Scientist: What is the target, and where does the binder sit on it?

Colleague: It is inorganic diphosphatase from Hymenobacter, an enzyme that splits pyrophosphate into phosphate. A 68-residue minibinder lies against a patch of its strands and neighboring loops. All the structures and outcomes here are computed predictions, not measurements, and real binding may differ.

Scientist: The target sequence is: MPPYSKERRLLQVVVEIPAGTNHEQHYDPATHEFVPTQQAGVERVVEFLPFPGNYGFVPGTRSTTQANSTSVQPVQALVLAESAPAGTILEVVPIGVVLLDVDGALEQTILAVPARPAQRILPDVTDWATLQRRYPAVRQALGLWFQHRNPSAATRIAGWKDEKYAEQQIKAQLQ

The starting binder is: MGNFLTRRERRQHERHFSELTVSELENTVEIYEEPYDARYFPAAYRLAKKMYKEKKRRYERSGGKDDR

The two are predicted to dock like this:
């Protein structure tokens, strides 16, 4: 049952943009291919630093946003792990949420770590309190990245929430 | 792009899928078969399905002992 895995019943994220890449893509249903995301006819590139984790979505969810797009989007997530190719499905533990104001539209991104300890790059981090206690610089670095990843948008960090809020948001946005 | 895997991407997927149990890989195939909000990965799907069939055969021949 998406969003949760069958065997371990853990949250899943489908990777869209591998860690360390800076080209955004979207699926074109007319051609059944991923194509570069365009902004004003130009391929949209992250103009600050590459994605600091694997960016993707939680399958089986539907998020209503106030973005410029009218399309319904699934819940988005950033998984703090080594690069995985697009299409990889990762079992994860949510550890928080970043709340973003992007040109006046509220957006949110789940922050997560791999459920398998061998895949974690932040040892022993499985919740917000531990991330903040052991690695406070990670939150600061992610905030700067989210704020500056698209200099064509006025992005403000509206807040940070913990893993309990993340789970509530996922459950509220089930399809 | 999702229509094709580079050699590096293919090896990464193969490593990942090889570490999954039969049930976990079945779950992966099922997700790829559902087009979630126009996010579809045909090349990864074909690879996962191939490896799932192979892993499932090994699992069945082992009487459920060879799960990975």
């Amino acid at each position: 049952m998406p969003p949760y895995s069958k065997e371990r019943r853990l949250l899943q994220v489908v990777v869209e943009i591998p860690a360390g890449t800076n080209h955004e893509q979207h699926y074109d249903p007319a051609t059944h291919e991923f194509v570069p995301t365009q902004q004003a006819g130009v391929e949209r590139v992250v103009e600050f630093l590459p994605f600091p984790g694997n960016y993707g979505f939680v399958p089986g969810t539907r998020s209503t946003t106030q973005a410029n797009s009218t399309s319904v989007q699934p819940v988005q997530a950033l998984v703090l792990a080594e690069s995985a190719p697009a299409g990889t499905i990762l079992e994860v533990v949510p550890i928080g949420v970043v709340l973003l104001d992007v040109d006046g539209a509220l957006e949110q991104t789940i922050l997560a770590v791999p459920a398998r300890p061998a895949q974690r790059i932040l040892p022993d981090v499985t919740d917000w309190a531990t991330l903040q206690r052991r690695y406070p610089a990670v939150r600061q670095a992610l905030g700067l990245w989210f704020q500056h990843r698209n200099p064509s948008a006025a992005t403000r960090i509206a807040g940070w929430k913990d893993e309990k809020y993340a789970e509530q948001q996922i459950k509220a946005q089930l399809q | 792009m999702g229509n094709f895997l580079t050699r590096r991407e293919r090896r990464q997927h193969e490593r990942h899928f090889s570490e999954l149990t039969v049930s976990e890989l079945e779950n992966t195939v099922e997700i790829y078969e559902e087009p979630y909000d126009a996010r579809y990965f045909p090349a990864a799907y074909r690879l996962a399905k191939k490896m799932y069939k192979e892993k499932k055969r090994r699992y069945e021949r082992s009487g459920g002992k060879d799960d990975r």

In a binder loop, Phe41 rests against the target's Val14, Phe34, Ala86 and Gly87. Is F41E predicted to weaken or strengthen the grip?

Colleague: To weaken it greatly. The mutant cannot be placed reliably on the target. Glutamate probably pays heavily for bringing a charge into a mostly nonpolar patch. Phe41 stays.

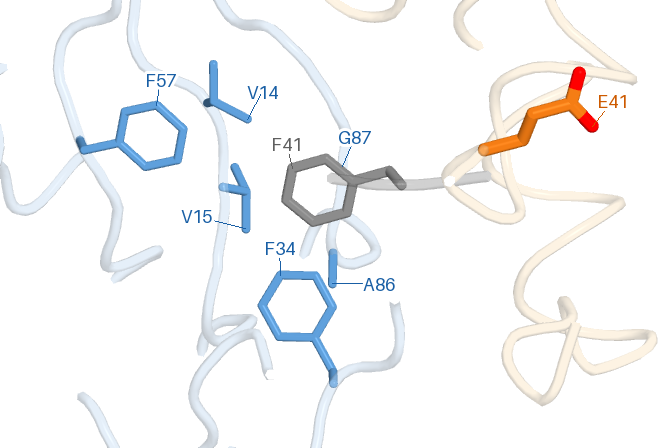
F41E laid onto the earlier pose near target Val14, Phe34, Ala86 and Gly87, with the old side chain gray, the new one orange and target residues blue. Dashes in these pictures mark polar contacts in a single prediction; some don't hold up in repeat predictions, and the text doesn't count them.

Scientist: The binder's loop residue Glu34 has no lasting contact with the target. Weaker or stronger with E34M?

Colleague: Much stronger in the prediction, so this becomes the running best. Met34 lies against target Pro2. Binder Phe41 also gains contact with target Phe57, while binder Tyr36 leaves target Pro2 and Gly60. The benefit may come from this wider resettling as much as from methionine itself.

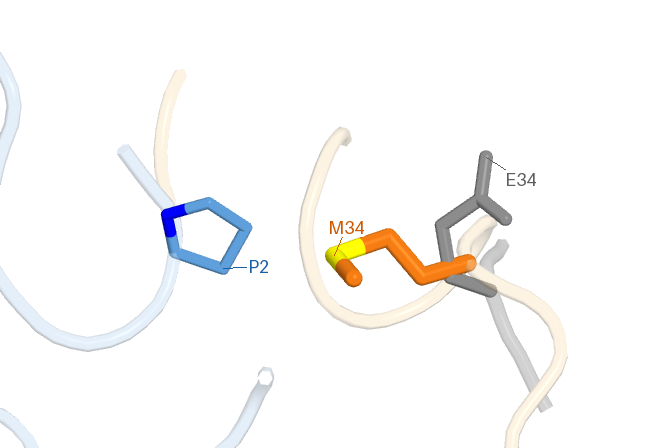
E34M beside target Pro2.

Scientist: Thr28, in the binder's second helix, touches target Ile89. What's the binding verdict on T28Q?

Colleague: Favorable, with far stronger predicted binding, and the substitution is carried forward. Gln28 still touches Ile89 and adds a hydrogen bond to its backbone. The longer side chain probably brings an amide within reach of a backbone group that threonine misses.

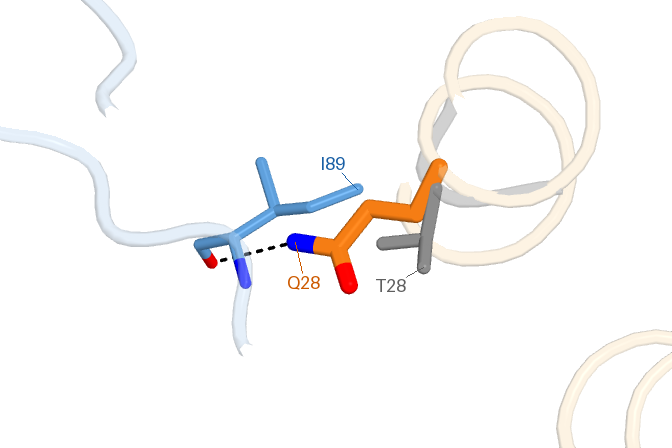
T28Q beside target Ile89.

Scientist: Glu9, in the binder's first helix, leans on target Pro85. What does E9F do to affinity?

Colleague: It lowers the expected affinity sharply, so Glu9 remains. No dependable binding arrangement emerges. Aromatic rings often stack well on proline, but this one may be too bulky for the space.

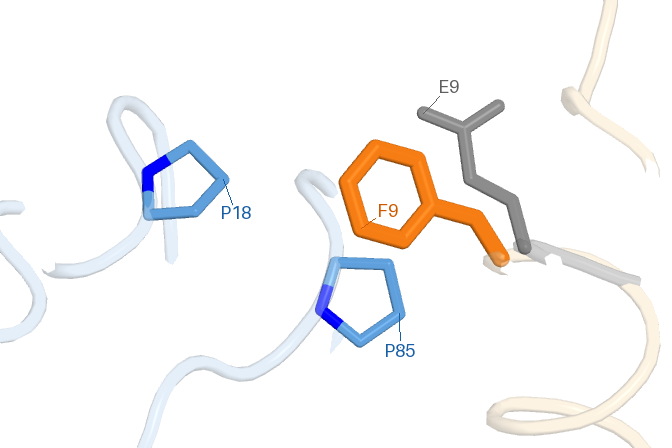
E9F laid onto the earlier pose, with target Pro18 and Pro85.

Scientist: Gly2, in the binder's opening loop, just grazes target Phe34. Where does the G2Y mutant land relative to the running best?

Colleague: On par, as modelled, and it isn't kept. Tyr2 hydrogen-bonds to the backbone of target Glu16 and touches target Ala86, but binder Tyr36 loses target Phe57 and Pro59. The gains and losses may cancel.

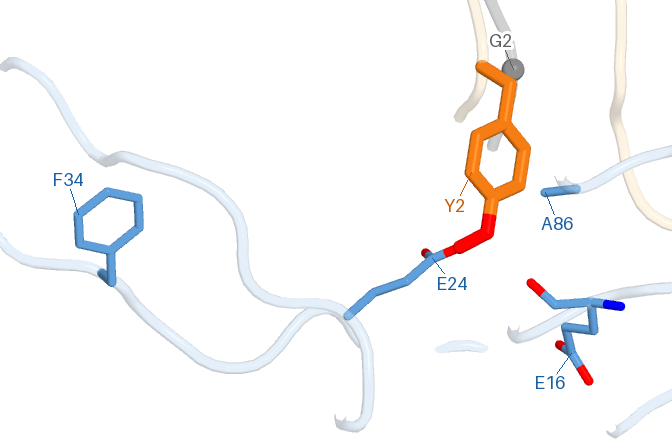
G2Y with target Glu16, Glu24, Phe34 and Ala86.

Scientist: Glu30, in the binder's second helix, only brushes target Lys6 at this stage. Following E30R, how does binding compare with the running best?

Colleague: It is predicted to be comparable, so Glu30 stays. Arg30 finds no steady partner, and binder Glu24 loses a salt bridge to target Arg8, while binder Arg68 moves away from that same positive charge. Tolerance of a charge reversal suggests that position 30 contributes little.

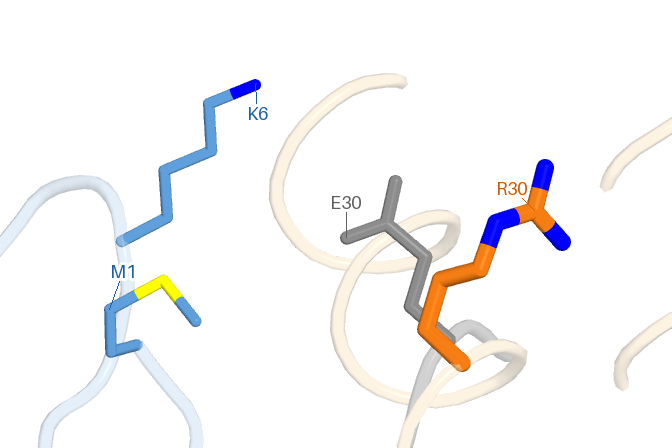
E30R with target Met1 and Lys6.

Scientist: Binder Phe41 now sits against target Val14, Phe57, Ala86 and Gly87. Does F41M loosen or tighten the grip?

Colleague: It loosens the predicted grip severely and is dropped. The binder's placement becomes uncertain. Since methionine fares badly as well as glutamate, being nonpolar seems insufficient. The patch probably needs the broad, rigid shape of the ring.

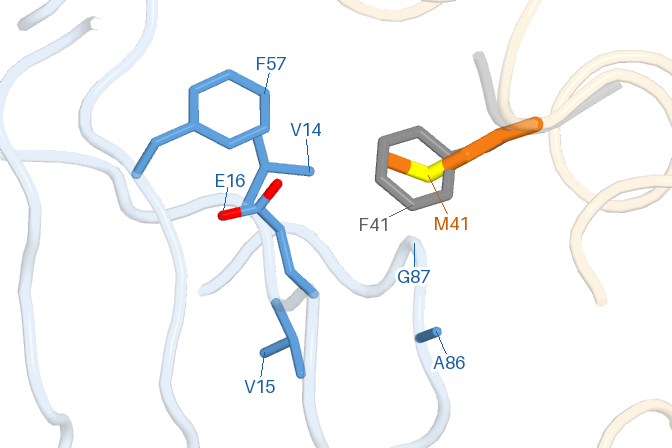
F41M laid onto the earlier pose, with target Val14, Phe57, Ala86 and Gly87.

Scientist: The binder's Gln12, in the first helix, also contacts target Pro85. Is the binder weaker or stronger with Q12N?

Colleague: Far weaker by prediction, with no trustworthy bound structure, so glutamine is retained. Asparagine has the same amide on a chain one carbon shorter. It may fall short of Pro85, and it is also generally less comfortable in a helix.

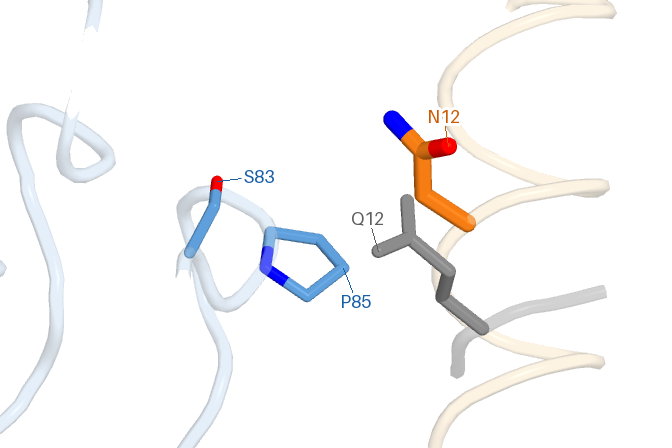
Q12N with target Ser83 and Pro85.

Scientist: Asp37, in the binder's third helix, makes only glancing contact with target Val72. What's the verdict on D37I?

Colleague: Favorable: predicted binding is stronger, making this the running best. Ile37 settles against target Phe57, and binder Asn27 gains a hydrogen bond to the backbone of target Lys6. Meanwhile binder Tyr36 leaves target Pro59, and binder Arg39 loses target Phe57 and its salt bridge with target Glu16. A branched hydrocarbon likely suits the aromatic surface well enough to outweigh those losses.

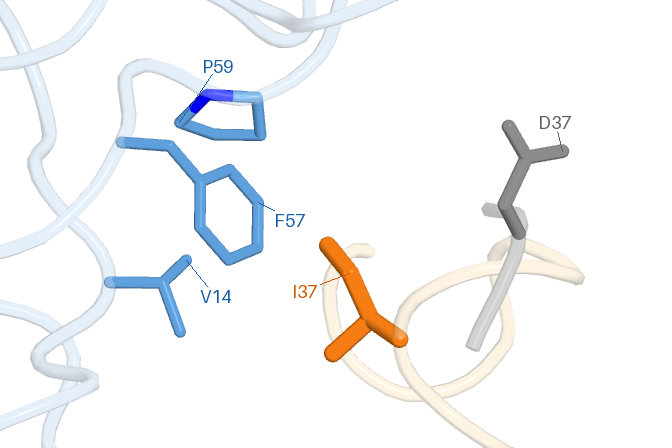
D37I with the old binder laid onto the new pose, near target Val14, Phe57 and Pro59.

Scientist: Binder Gln28 both touches target Ile89 and hydrogen-bonds to its backbone. What does Q28M do to affinity?

Colleague: The computed affinity falls a long way, so Gln28 stays. Met28 still touches Ile89 but lacks the hydrogen bond. Binder His16 also loses target Thr88, although binder Glu30 and Ile31 gain contact with target Lys6 and Gln12, respectively. Threonine and methionine both offer packing alone, which points to the backbone bond as glutamine's advantage.

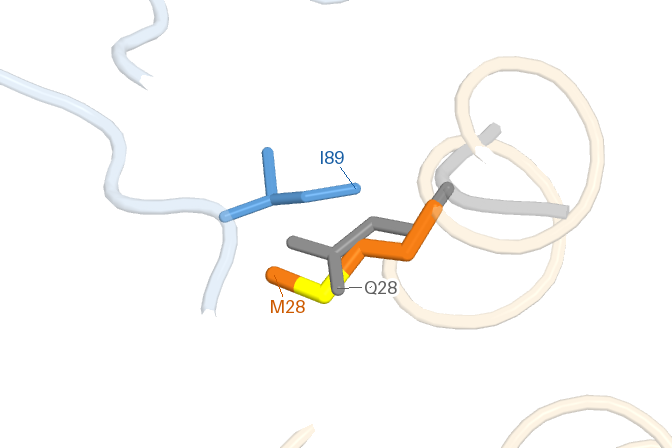
Q28M beside target Ile89.

Scientist: Binder Met34 lies against target Pro2. Where does M34Q land relative to the running best?

Colleague: Level with it in the prediction, and Met34 is kept. Gln34 only skims target Pro2 and Gly60, so close packing at this position appears dispensable.

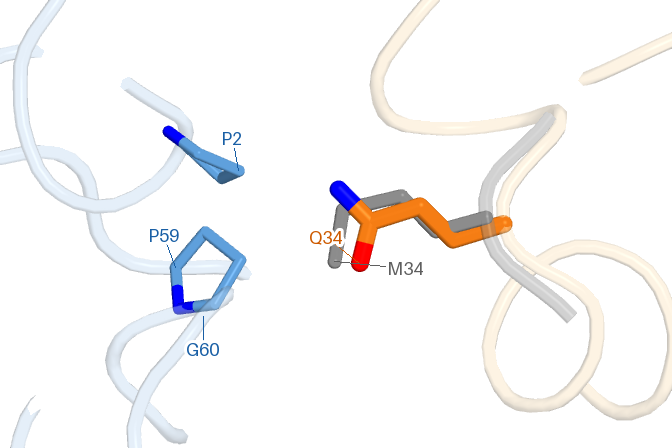
M34Q with target Pro2, Pro59 and Gly60.

Scientist: Ile31, in the binder's second helix, nestles among target Pro2, Pro59 and Ile89. After I31N, how does the binder compare with the running best?

Colleague: It is expected to bind much worse, and the substitution is set aside. Asn31 keeps Ile89, touches target Met1 and hydrogen-bonds to target Gln12, but leaves the prolines. New hydrogen bonds form elsewhere, to target Ser83 and Gln119, while binder His13 loses its bond to the backbone of target Ala86 and binder Gln28 its packing against Ile89. The added polar contacts apparently cannot replace a snug nonpolar fit.

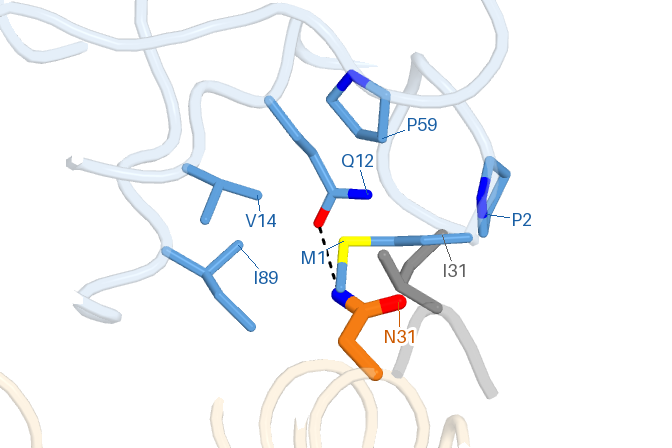
I31N with target Met1, Pro2, Gln12, Pro59 and Ile89.

Scientist: Ser23, in the binder's second helix, touches target Glu7 and hydrogen-bonds to it. Does S23N weaken or strengthen the grip?

Colleague: Neither: the modelled grip is essentially unchanged, and Ser23 remains. Asn23 makes the same kinds of contact with Glu7, its amide presumably standing in for the hydroxyl.

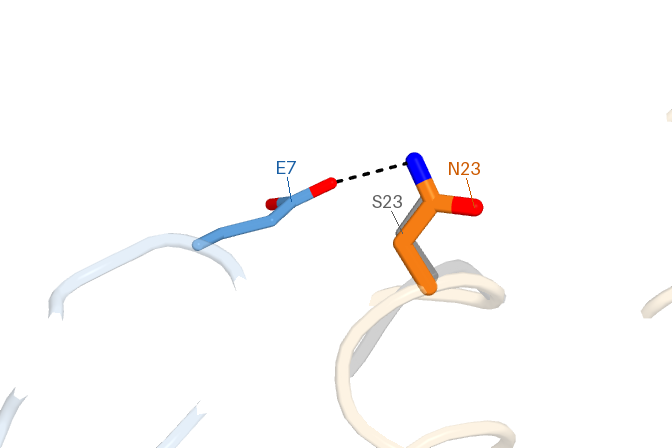
S23N beside target Glu7.

Scientist: Back at binder Ile31, among target Pro2, Pro59 and Ile89: weaker or stronger with I31H?

Colleague: Much weaker, according to the prediction, so Ile31 stays. The mutant has no well-defined position on the target. Histidine, like asparagine, is more polar than isoleucine and differently shaped, and either difference could spoil the fit.

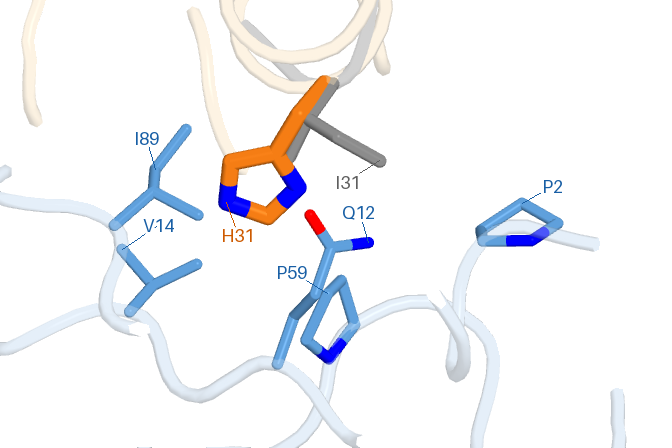
I31H laid onto the earlier pose, with target Pro2, Pro59 and Ile89.

Scientist: Binder Ser23 still has its hydrogen bond to target Glu7. What's the binding verdict on S23R?

Colleague: Indifferent, with no real change predicted, so it isn't adopted. Arg23 lies against Glu7 and forms a salt bridge with it. The attraction may be offset by the cost of shedding water and restraining a long side chain.

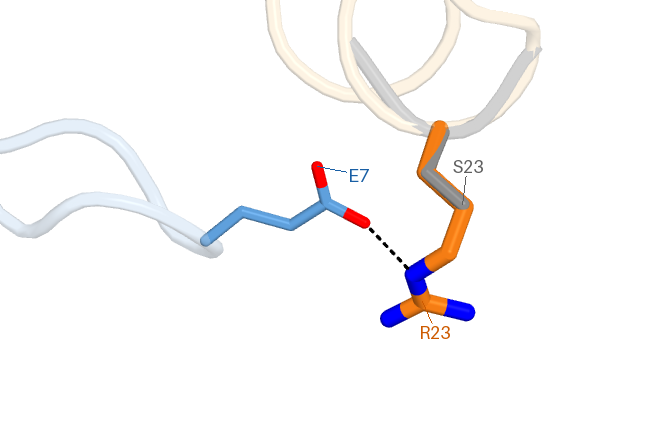
S23R beside target Glu7.

Scientist: Glu24, in the binder's second helix, forms a salt bridge with target Arg116 but sits near the like charges of target Glu7 and Glu91. What does E24Y do to affinity?

Colleague: It lowers predicted affinity steeply, and Glu24 is retained. No reliable complex emerges. The salt bridge may be worth more than the nearby repulsion costs, or tyrosine may simply be too large here.

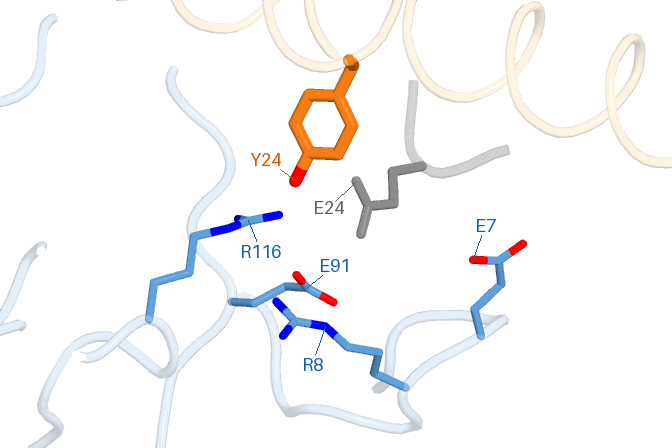
E24Y laid onto the earlier pose, with target Glu7, Arg8, Glu91 and Arg116.

Scientist: Binder Met34 rests on target Pro2. Following M34D, how does binding compare with the running best?

Colleague: It is computed to be about the same, so Met34 stays. Asp34 has no persistent target contact, and binder Asn27 loses its bond to the backbone of target Lys6. With an acidic residue tolerated here, neither charge removal nor contact with Pro2 readily explains the large gain from E34M. The intervening substitutions may matter, but the contacts leave this unresolved.

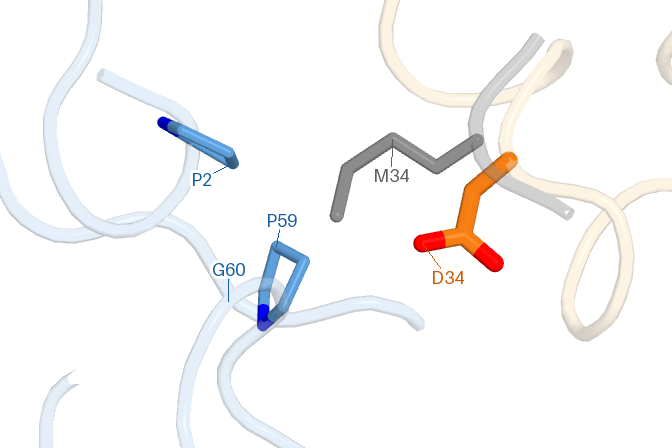
M34D with target Pro2, Pro59 and Gly60.

Scientist: Which design comes out best overall?

Colleague: The one carrying E34M, T28Q and D37I. It is predicted to bind far better than the start, with a confidently modelled interface. Its sequence is: MGNFLTRRERRQHERHFSELTVSELENQVEIYEMPYIARYFPAAYRLAKKMYKEKKRRYERSGGKDDR

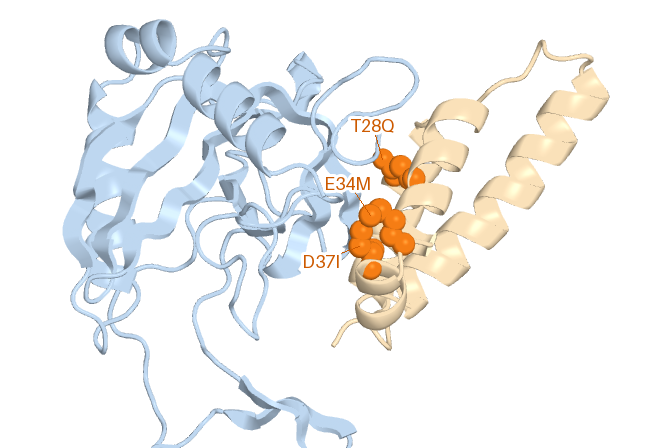
The whole final complex, with the target pale blue, the binder pale orange and the side chains changed by E34M, T28Q and D37I as orange spheres.

Scientist: What does this target want from a binder?

Colleague: The predictions favor well-fitted nonpolar side chains: phenylalanine at binder position 41 against target Val14, Ala86 and Gly87, isoleucine at 31 among target Pro2, Pro59 and Ile89, and isoleucine at 37 on target Phe57. They also favor glutamine at 28, reaching the backbone of target Ile89. Binder His13, His16 and Tyr32 hydrogen-bond to the same stretch of backbone, though no mutant tests them.

Around that center, the predictions favor keeping binder Glu9 and Gln12 against target Pro85, and binder Glu24 paired with target Arg116. Binder positions 2, 23 and 30 look tolerant, as does 34 once the other substitutions are present, and a new hydrogen bond or salt bridge at such positions need not help. They argue against polar residues at 31, losing the ring at 41 or the amide at 28, shortening the side chain at 12, and putting bulky aromatics at 9 or 24.